Designing a minibinder against a WYL domain-containing protein

The target is a WYL domain-containing protein from Gloeobacterales, possibly just one domain of it. Every structure and every change in binding described here comes from computation, not experiment.

Target sequence: MYEPQPVQIRFLKKVAPFIREQRWHPTQSIEEHPDGALTLHMRIPGLAEVMRWVMGYGGDAIVEGCPELVEMIRLESAKMAKNYQ

Starting design: SRRRRIRRIVRLFREIMRLYREANRIGESEEMERIYDRIYRLADELLREFSRLDRESQEEVERELERERRRSRGNKLLYGWVLSLMERERRRRR

The two are predicted to dock like this:
């Protein structure tokens, strides 16, 4: 079975409007913050695809839940940083 | 037989995407759970058909579905999930 995992992703003010205007997964919910950011909560399989999607927003998307996803992004970010040294 | 298998994979992919869009419209519910059960069964069938293709045909169908994903303006996360399952299946065979 393709096991969904809970993820929590903070999208900063610059990208939050784009995130708010689309439904990314049927399990999603949005938590609005006073600074204009939002946190997207969803239960979703396929963390590799979620990683690629999140990283597409650069520093304007931060994974705050799902330790496996955080570690995946940490490793990929380090690899990317090495490529530009 | 190879062409029929490729066409079946494409049809399965499209049905999965249709079901996912329906689940997104409905939202979290028992109905959404039933739709996901069917999505998972179709994904398993798709992967079984995909595993029976030679590597060249696997790469061909992956390129075709990637083109379909690009033409689909929305829900890129949805398309990417199935494509990643196929990539994982292909790599498992080495």
């Amino acid at each position: 079975m393709y096991e969904p995992q809970p993820v929590q992703i903070r999208f900063l003010k610059k990208v939050a409007p784009f995130i708010r205007e689309q439904r990314w997964h049927p399990t999603q919910s949005i938590e609005e913050h006073p600074d204009g950011a939002l946190t997207l909560h969803m239960r979703i399989p396929g963390l590799a695809e979620v990683m690629r999607w999140v990283m597409g927003y650069g520093g304007d998307a931060i994974v705050e839940g799902c330790p496996e996803l955080v570690e995946m992004i940490r490793l990929e970010s380090a690899k990317m940083a090495k490529n530009y040294q | 037989s190879r062409r029929r298998r490729i066409r079946r994979i494409v049809r399965l992919f499209r049905e999965i995407m249709r079901l996912y869009r329906e689940a997104n419209r409905i939202g979290e519910s028992e109905e959404m759970e039933r739709i996901y059960d069917r999505i998972y069964r179709l994904a398993d069938e798709l992967l079984r058909e995909f595993s029976r293709l030679d590597r060249e045909s696997q790469e061909e169908v992956e390129r075709e579905l990637e083109r379909e994903r690009r033409r689909s303006r929305g829900n890129k996360l949805l398309y990417g999930w199935v494509l990643s399952l196929m990539e994982r299946e292909r790599r498992r065979r080495r």

The starting design is a helical minibinder of 94 residues. Its Y20, A23, N24, E28, M32 and Y36 gather around the target loop running from R23 to P26, and E28 also forms a salt bridge with target R43. Binder Y40, A43, D44, W81 and L85 surround target Y2, while binder L77, on the fourth helix, rests against target I44, E49 and W53. Each candidate is made from, and compared with, the best design so far, called the incumbent.

1. With the replacement Y36L, the binder is predicted to bind the target more readily. The tyrosine hydrogen-bonds to target H25 and lies against P26, whereas leucine only grazes that loop. Binder E28 loses a backbone hydrogen bond, but M32 gains target T27, and Y40 gains target P4 and P45. The smaller side chain may let its neighbours settle closer. This candidate becomes the incumbent.

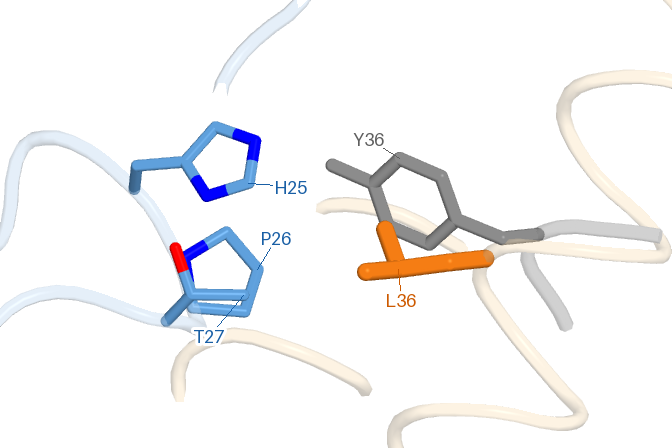
Y36L beside target H25, P26 and T27, with the old side chain gray, the new one orange and target residues blue. Only one of the repeated predictions is pictured each time, with dashes for its possible hydrogen bonds; the text goes by what most predictions agree on, which may be fewer bonds.

2. Compared with the incumbent, the binder carrying N24D and Y40F shows a large predicted loss of affinity. D24 forms a salt bridge with target R23 but leaves P26, and F40 keeps target P4 while losing Y2 and P45. Binder Y20 also loses its hydrogen bond to the target backbone. The new charge pair seems not to repay these losses, and both replacements are dropped.

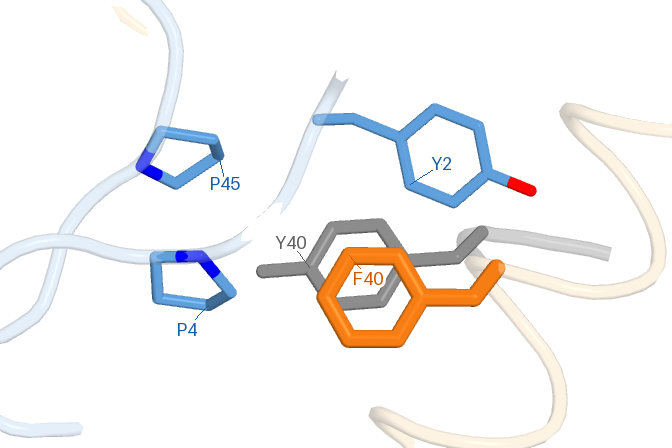
Y40F with target Y2, P4 and P45.

3. Following Y20L, L77I and G80A, the binder is expected to bind less tightly. L20 cannot make the tyrosine's hydrogen bond to the backbone of target W24, and it hardly reaches P26. I77 keeps target W53 but loses I44, while A80, like glycine, only brushes target E49. Thinner packing at two sites plausibly accounts for the result, and the incumbent stays.

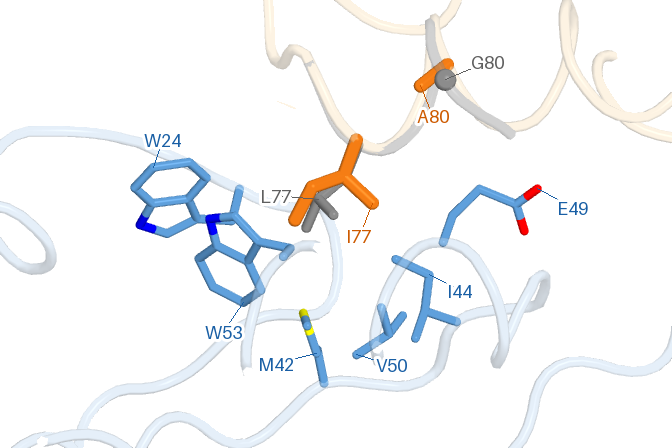
L77I and G80A with target W24, M42, I44, E49, V50 and W53.

4. The complex with the N24Q and L77D variant is predicted to be far weaker. No reliable binding arrangement emerges, so there are no new contacts to read. In the incumbent, N24 lies against target R23 and P26, and L77 against target I44 and W53. Putting a carboxylate on that hydrophobic patch is one likely cost. Neither replacement is kept.

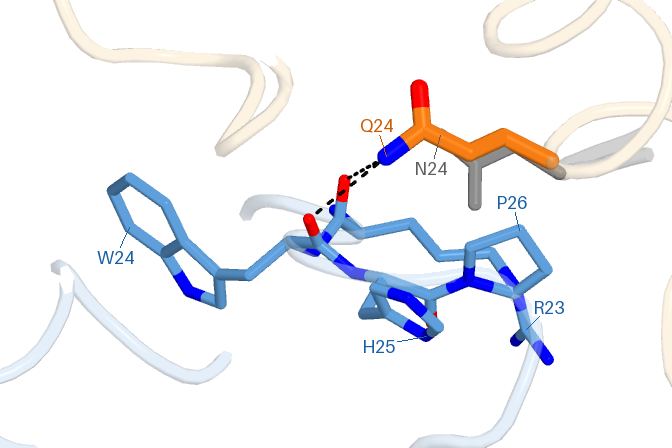
N24Q with target R23, W24, H25 and P26.

5. The predicted effect of M32Y, D44Y and V61A is much weaker binding, and the model cannot place this binder with confidence. Bulky rings replace M32, which fits against target P26 and T27, and D44, which hydrogen-bonds to target Y2. Binder V61 has no stable contact to lose. Crowding is possible, but the cause cannot be assigned, and all three are discarded.

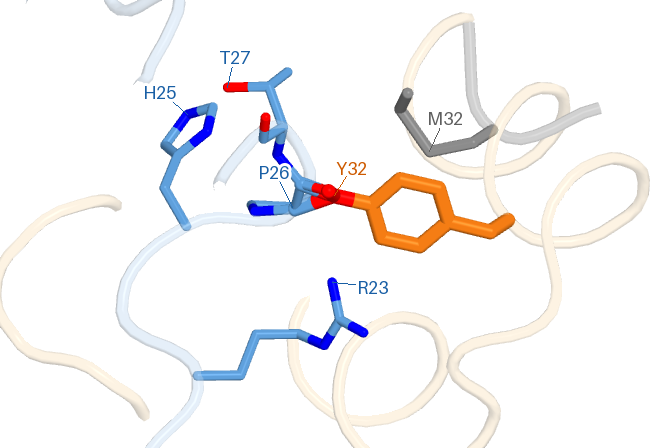
M32Y with target R23, H25, P26 and T27.

6. Carrying E28Y, E33F and N75L, the binder is predicted to bind far less readily, again with no dependable structure for the complex. In the incumbent, both glutamates pair with target R43, and N75 hydrogen-bonds to the backbone of target R23 and W24. The replacements remove both charges and the amide at once, which may be too much polar anchoring to lose. The incumbent stands.

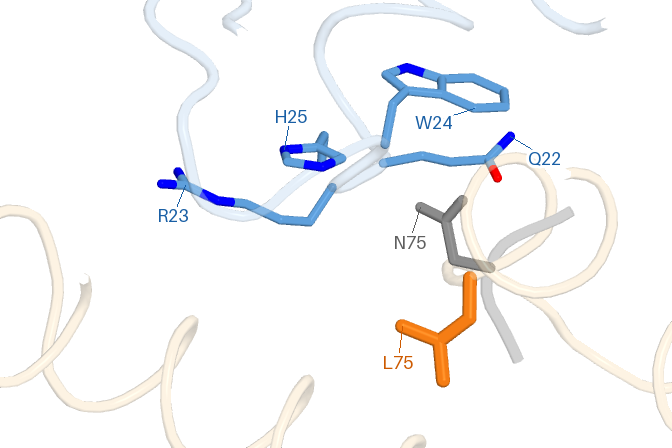
N75L with target Q22, R23, W24 and H25.

7. Relative to the incumbent, G80M brings essentially no change in predicted affinity. Despite its length, methionine only skims target E49, as glycine does. Binder S84 gains a hydrogen bond and R88 a salt bridge to that same glutamate, without evident benefit. The replacement is not adopted here.

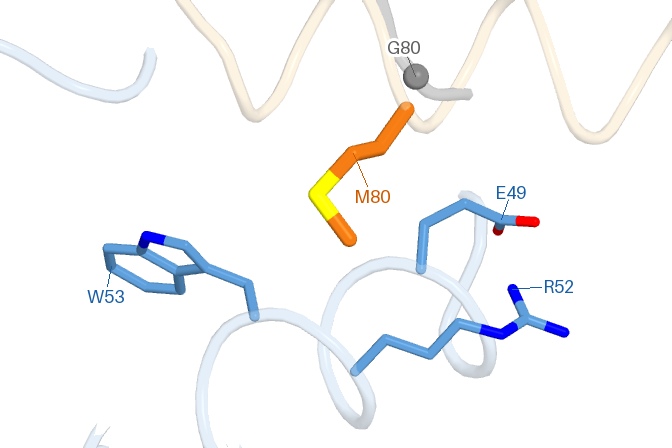
G80M with target E49, R52 and W53.

8. After Y20N, L36V and L77K, the binder is expected to bind much less tightly, and its position on the target is uncertain. The candidate gives up the ring that covers target H25 and P26, shortens the lightly engaged residue 36, and puts a charge where leucine meets target I44 and W53. The first and last seem the likelier costs. None is retained.

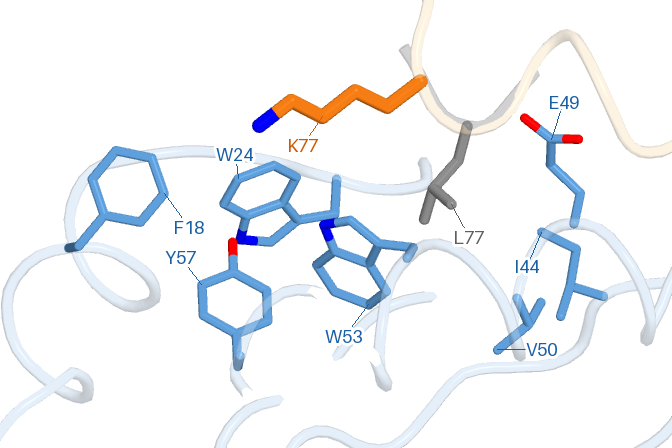
L77K with target F18, W24, I44, E49, V50, W53 and Y57.

9. The E28L variant is modelled to bind about as tightly as the incumbent. Leucine trades the salt bridge with target R43 for packing on target T27. That bridge appears dispensable when contact is made another way, perhaps because binder E33 also pairs with R43. With nothing gained overall, E28 stays.

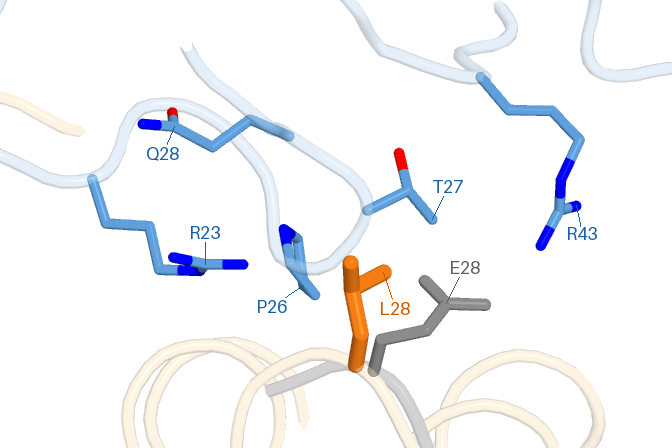
E28L with target R23, P26, T27, Q28 and R43.

10. The predicted effect of N24I, S72R and G80M is much stronger binding. I24 meets target R23 and P26 as asparagine does, but offers a nonpolar surface to the proline ring and the arginine's carbon chain. M80 now lies against target R52 and W53, and binder Y20 adds packing on target W24. Residue 72 makes no lasting contact before or after. Since G80M alone is neutral in candidate 7, the gain appears to need at least one of its companions. All three enter the incumbent.

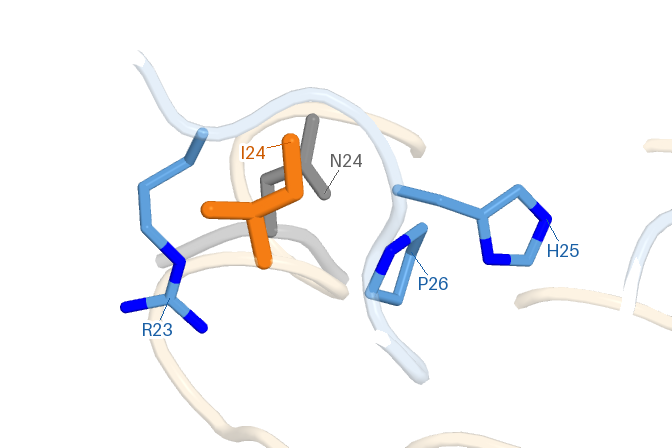
N24I with target R23, H25 and P26.

11. Given K76I and S84G, the binder is predicted to bind more readily. Binder K76 has no steady partner, whereas isoleucine packs against target W24, a ring well suited to a hydrophobic neighbour. G84 only grazes target E49, much as serine does. Binder L77 shifts from target W24 to I44, and binder M80 and R88 both engage E49. The new packing may explain the gain, though the two replacements are not separated. Both are carried forward.

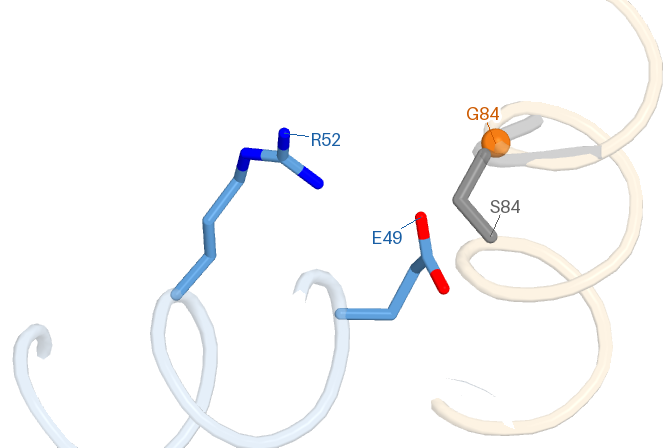
S84G with target E49 and R52.

12. Against the incumbent, the binder with Y20R and E28K shows a loss of predicted affinity. R20 hydrogen-bonds to the backbone of target R23 and W24 but gives up packing on W24 and H25, and binder N75 loses its own bonds to that backbone. K28 exchanges the salt bridge with target R43 for backbone bonds to target T27 and Q28. The new bonds seem a poor substitute for the old arrangement, so the incumbent remains.

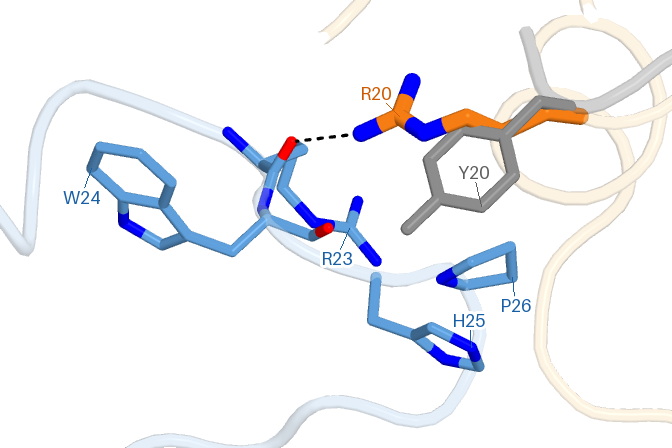
Y20R with target R23, W24, H25 and P26.

13. Following Y20V, A23T and E33Y, the binder is expected to bind far less tightly. Valine keeps none of the tyrosine's contacts with target W24, H25 and P26. T23 touches P26 as alanine does, while Y33 lies on target T27 instead of pairing with R43. Binder N75 again loses its backbone bonds. A looser hold on the loop is the probable cost, and the candidate is set aside.

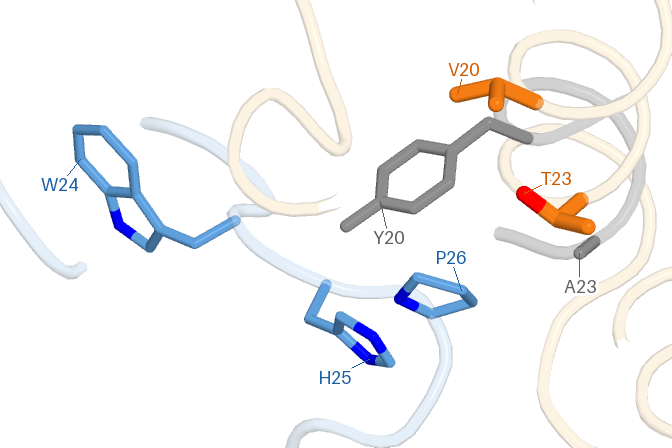
Y20V and A23T with target W24, H25 and P26.

14. The complex with the Y20F, Y40L and N75D variant is computed to be much weaker. F20 still covers target H25 and P26 but, lacking a hydroxyl, loses the hydrogen bond to W24, along with its packing there. L40 keeps target Y2 but not P45. D75 loses steady contact, perhaps because aspartate cannot donate hydrogen bonds as asparagine does. None is carried forward.

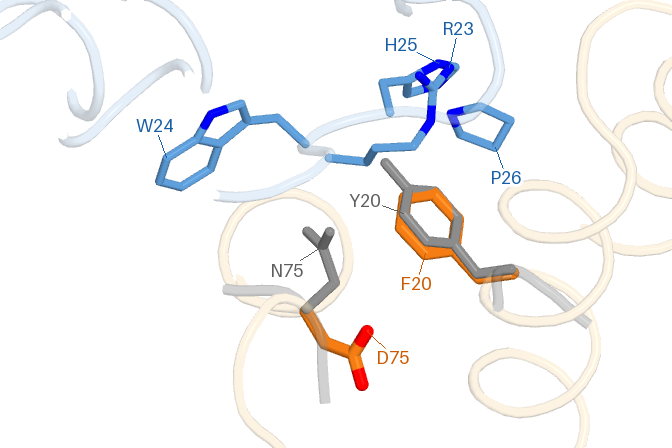
Y20F and N75D with target R23, W24, H25 and P26.

15. The expected effect of L77R is far weaker binding. Arginine still reaches target I44 and W53, and adds packing and a backbone hydrogen bond at W24, but it loses M42. Binder N75, M80 and W81 each lose a contact too. This lone replacement suggests that the hydrophobic site accommodates a long, charged side chain poorly, consistent with candidates 4 and 8. Leucine stays.

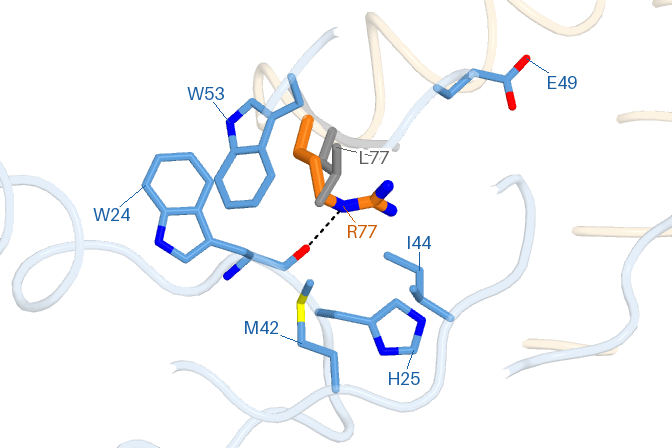
L77R with target W24, H25, M42, I44, E49 and W53.

16. With Y20K and D44Q, the binder is predicted to bind much less readily. K20 keeps the backbone hydrogen bond and touches target H25 and P26, but neither it nor binder I76 now packs on target W24. Q44 touches target Y2 without aspartate's hydrogen bond. Either loss could matter, and both replacements are rejected.

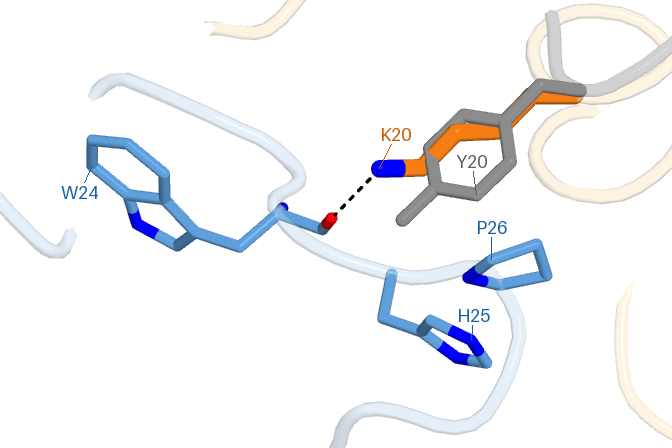
Y20K with target W24, H25 and P26.

The best design overall is candidate 11, which carries N24I, Y36L, S72R, K76I, G80M and S84G. It is predicted to bind far better than the starting design, with a confidently modelled interface.

Final design: SRRRRIRRIVRLFREIMRLYREAIRIGESEEMERILDRIYRLADELLREFSRLDRESQEEVERELERERRRRRGNILLYMWVLGLMERERRRRR

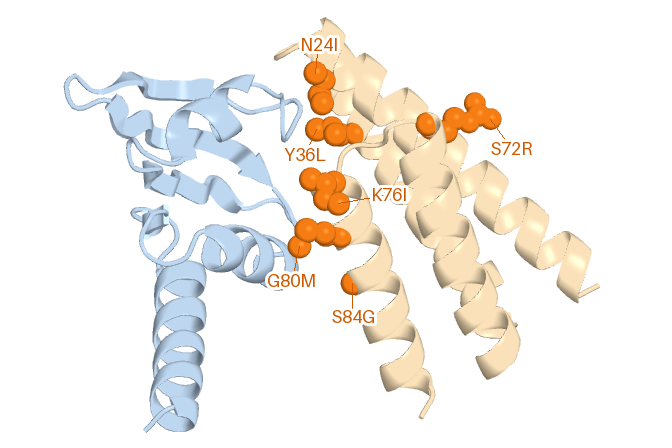
The whole final complex, with the target pale blue, the binder pale orange and side chains that differ from the start as orange spheres.

The predictions favor a binder that grips three parts of this target. On the target's R23 to T27 loop, they favor tyrosine at binder position 20, supplying both a ring and a hydrogen bond; every candidate replacing it fares worse, though always with other changes. Binder N75 bonds to the loop's backbone, and nonpolar A23, I24, M32 and I76 pack around it. Leucine is preferred to tyrosine at position 36.

On target M42, I44 and W53, the predictions favor leucine at binder position 77, with M80 alongside and R88 pairing with target E49. Around target Y2, they favor keeping binder Y40, W81 and L85 for packing and D44 for its hydrogen bond. At the edge, binder E28 and E33 pair with target R43, although position 28 also accepts leucine.

The clearest thing to avoid is a charge at position 77. The predictions also discourage giving up the hydrogen bonds of binder Y20, D44 and N75, or trading close packing for new polar contacts.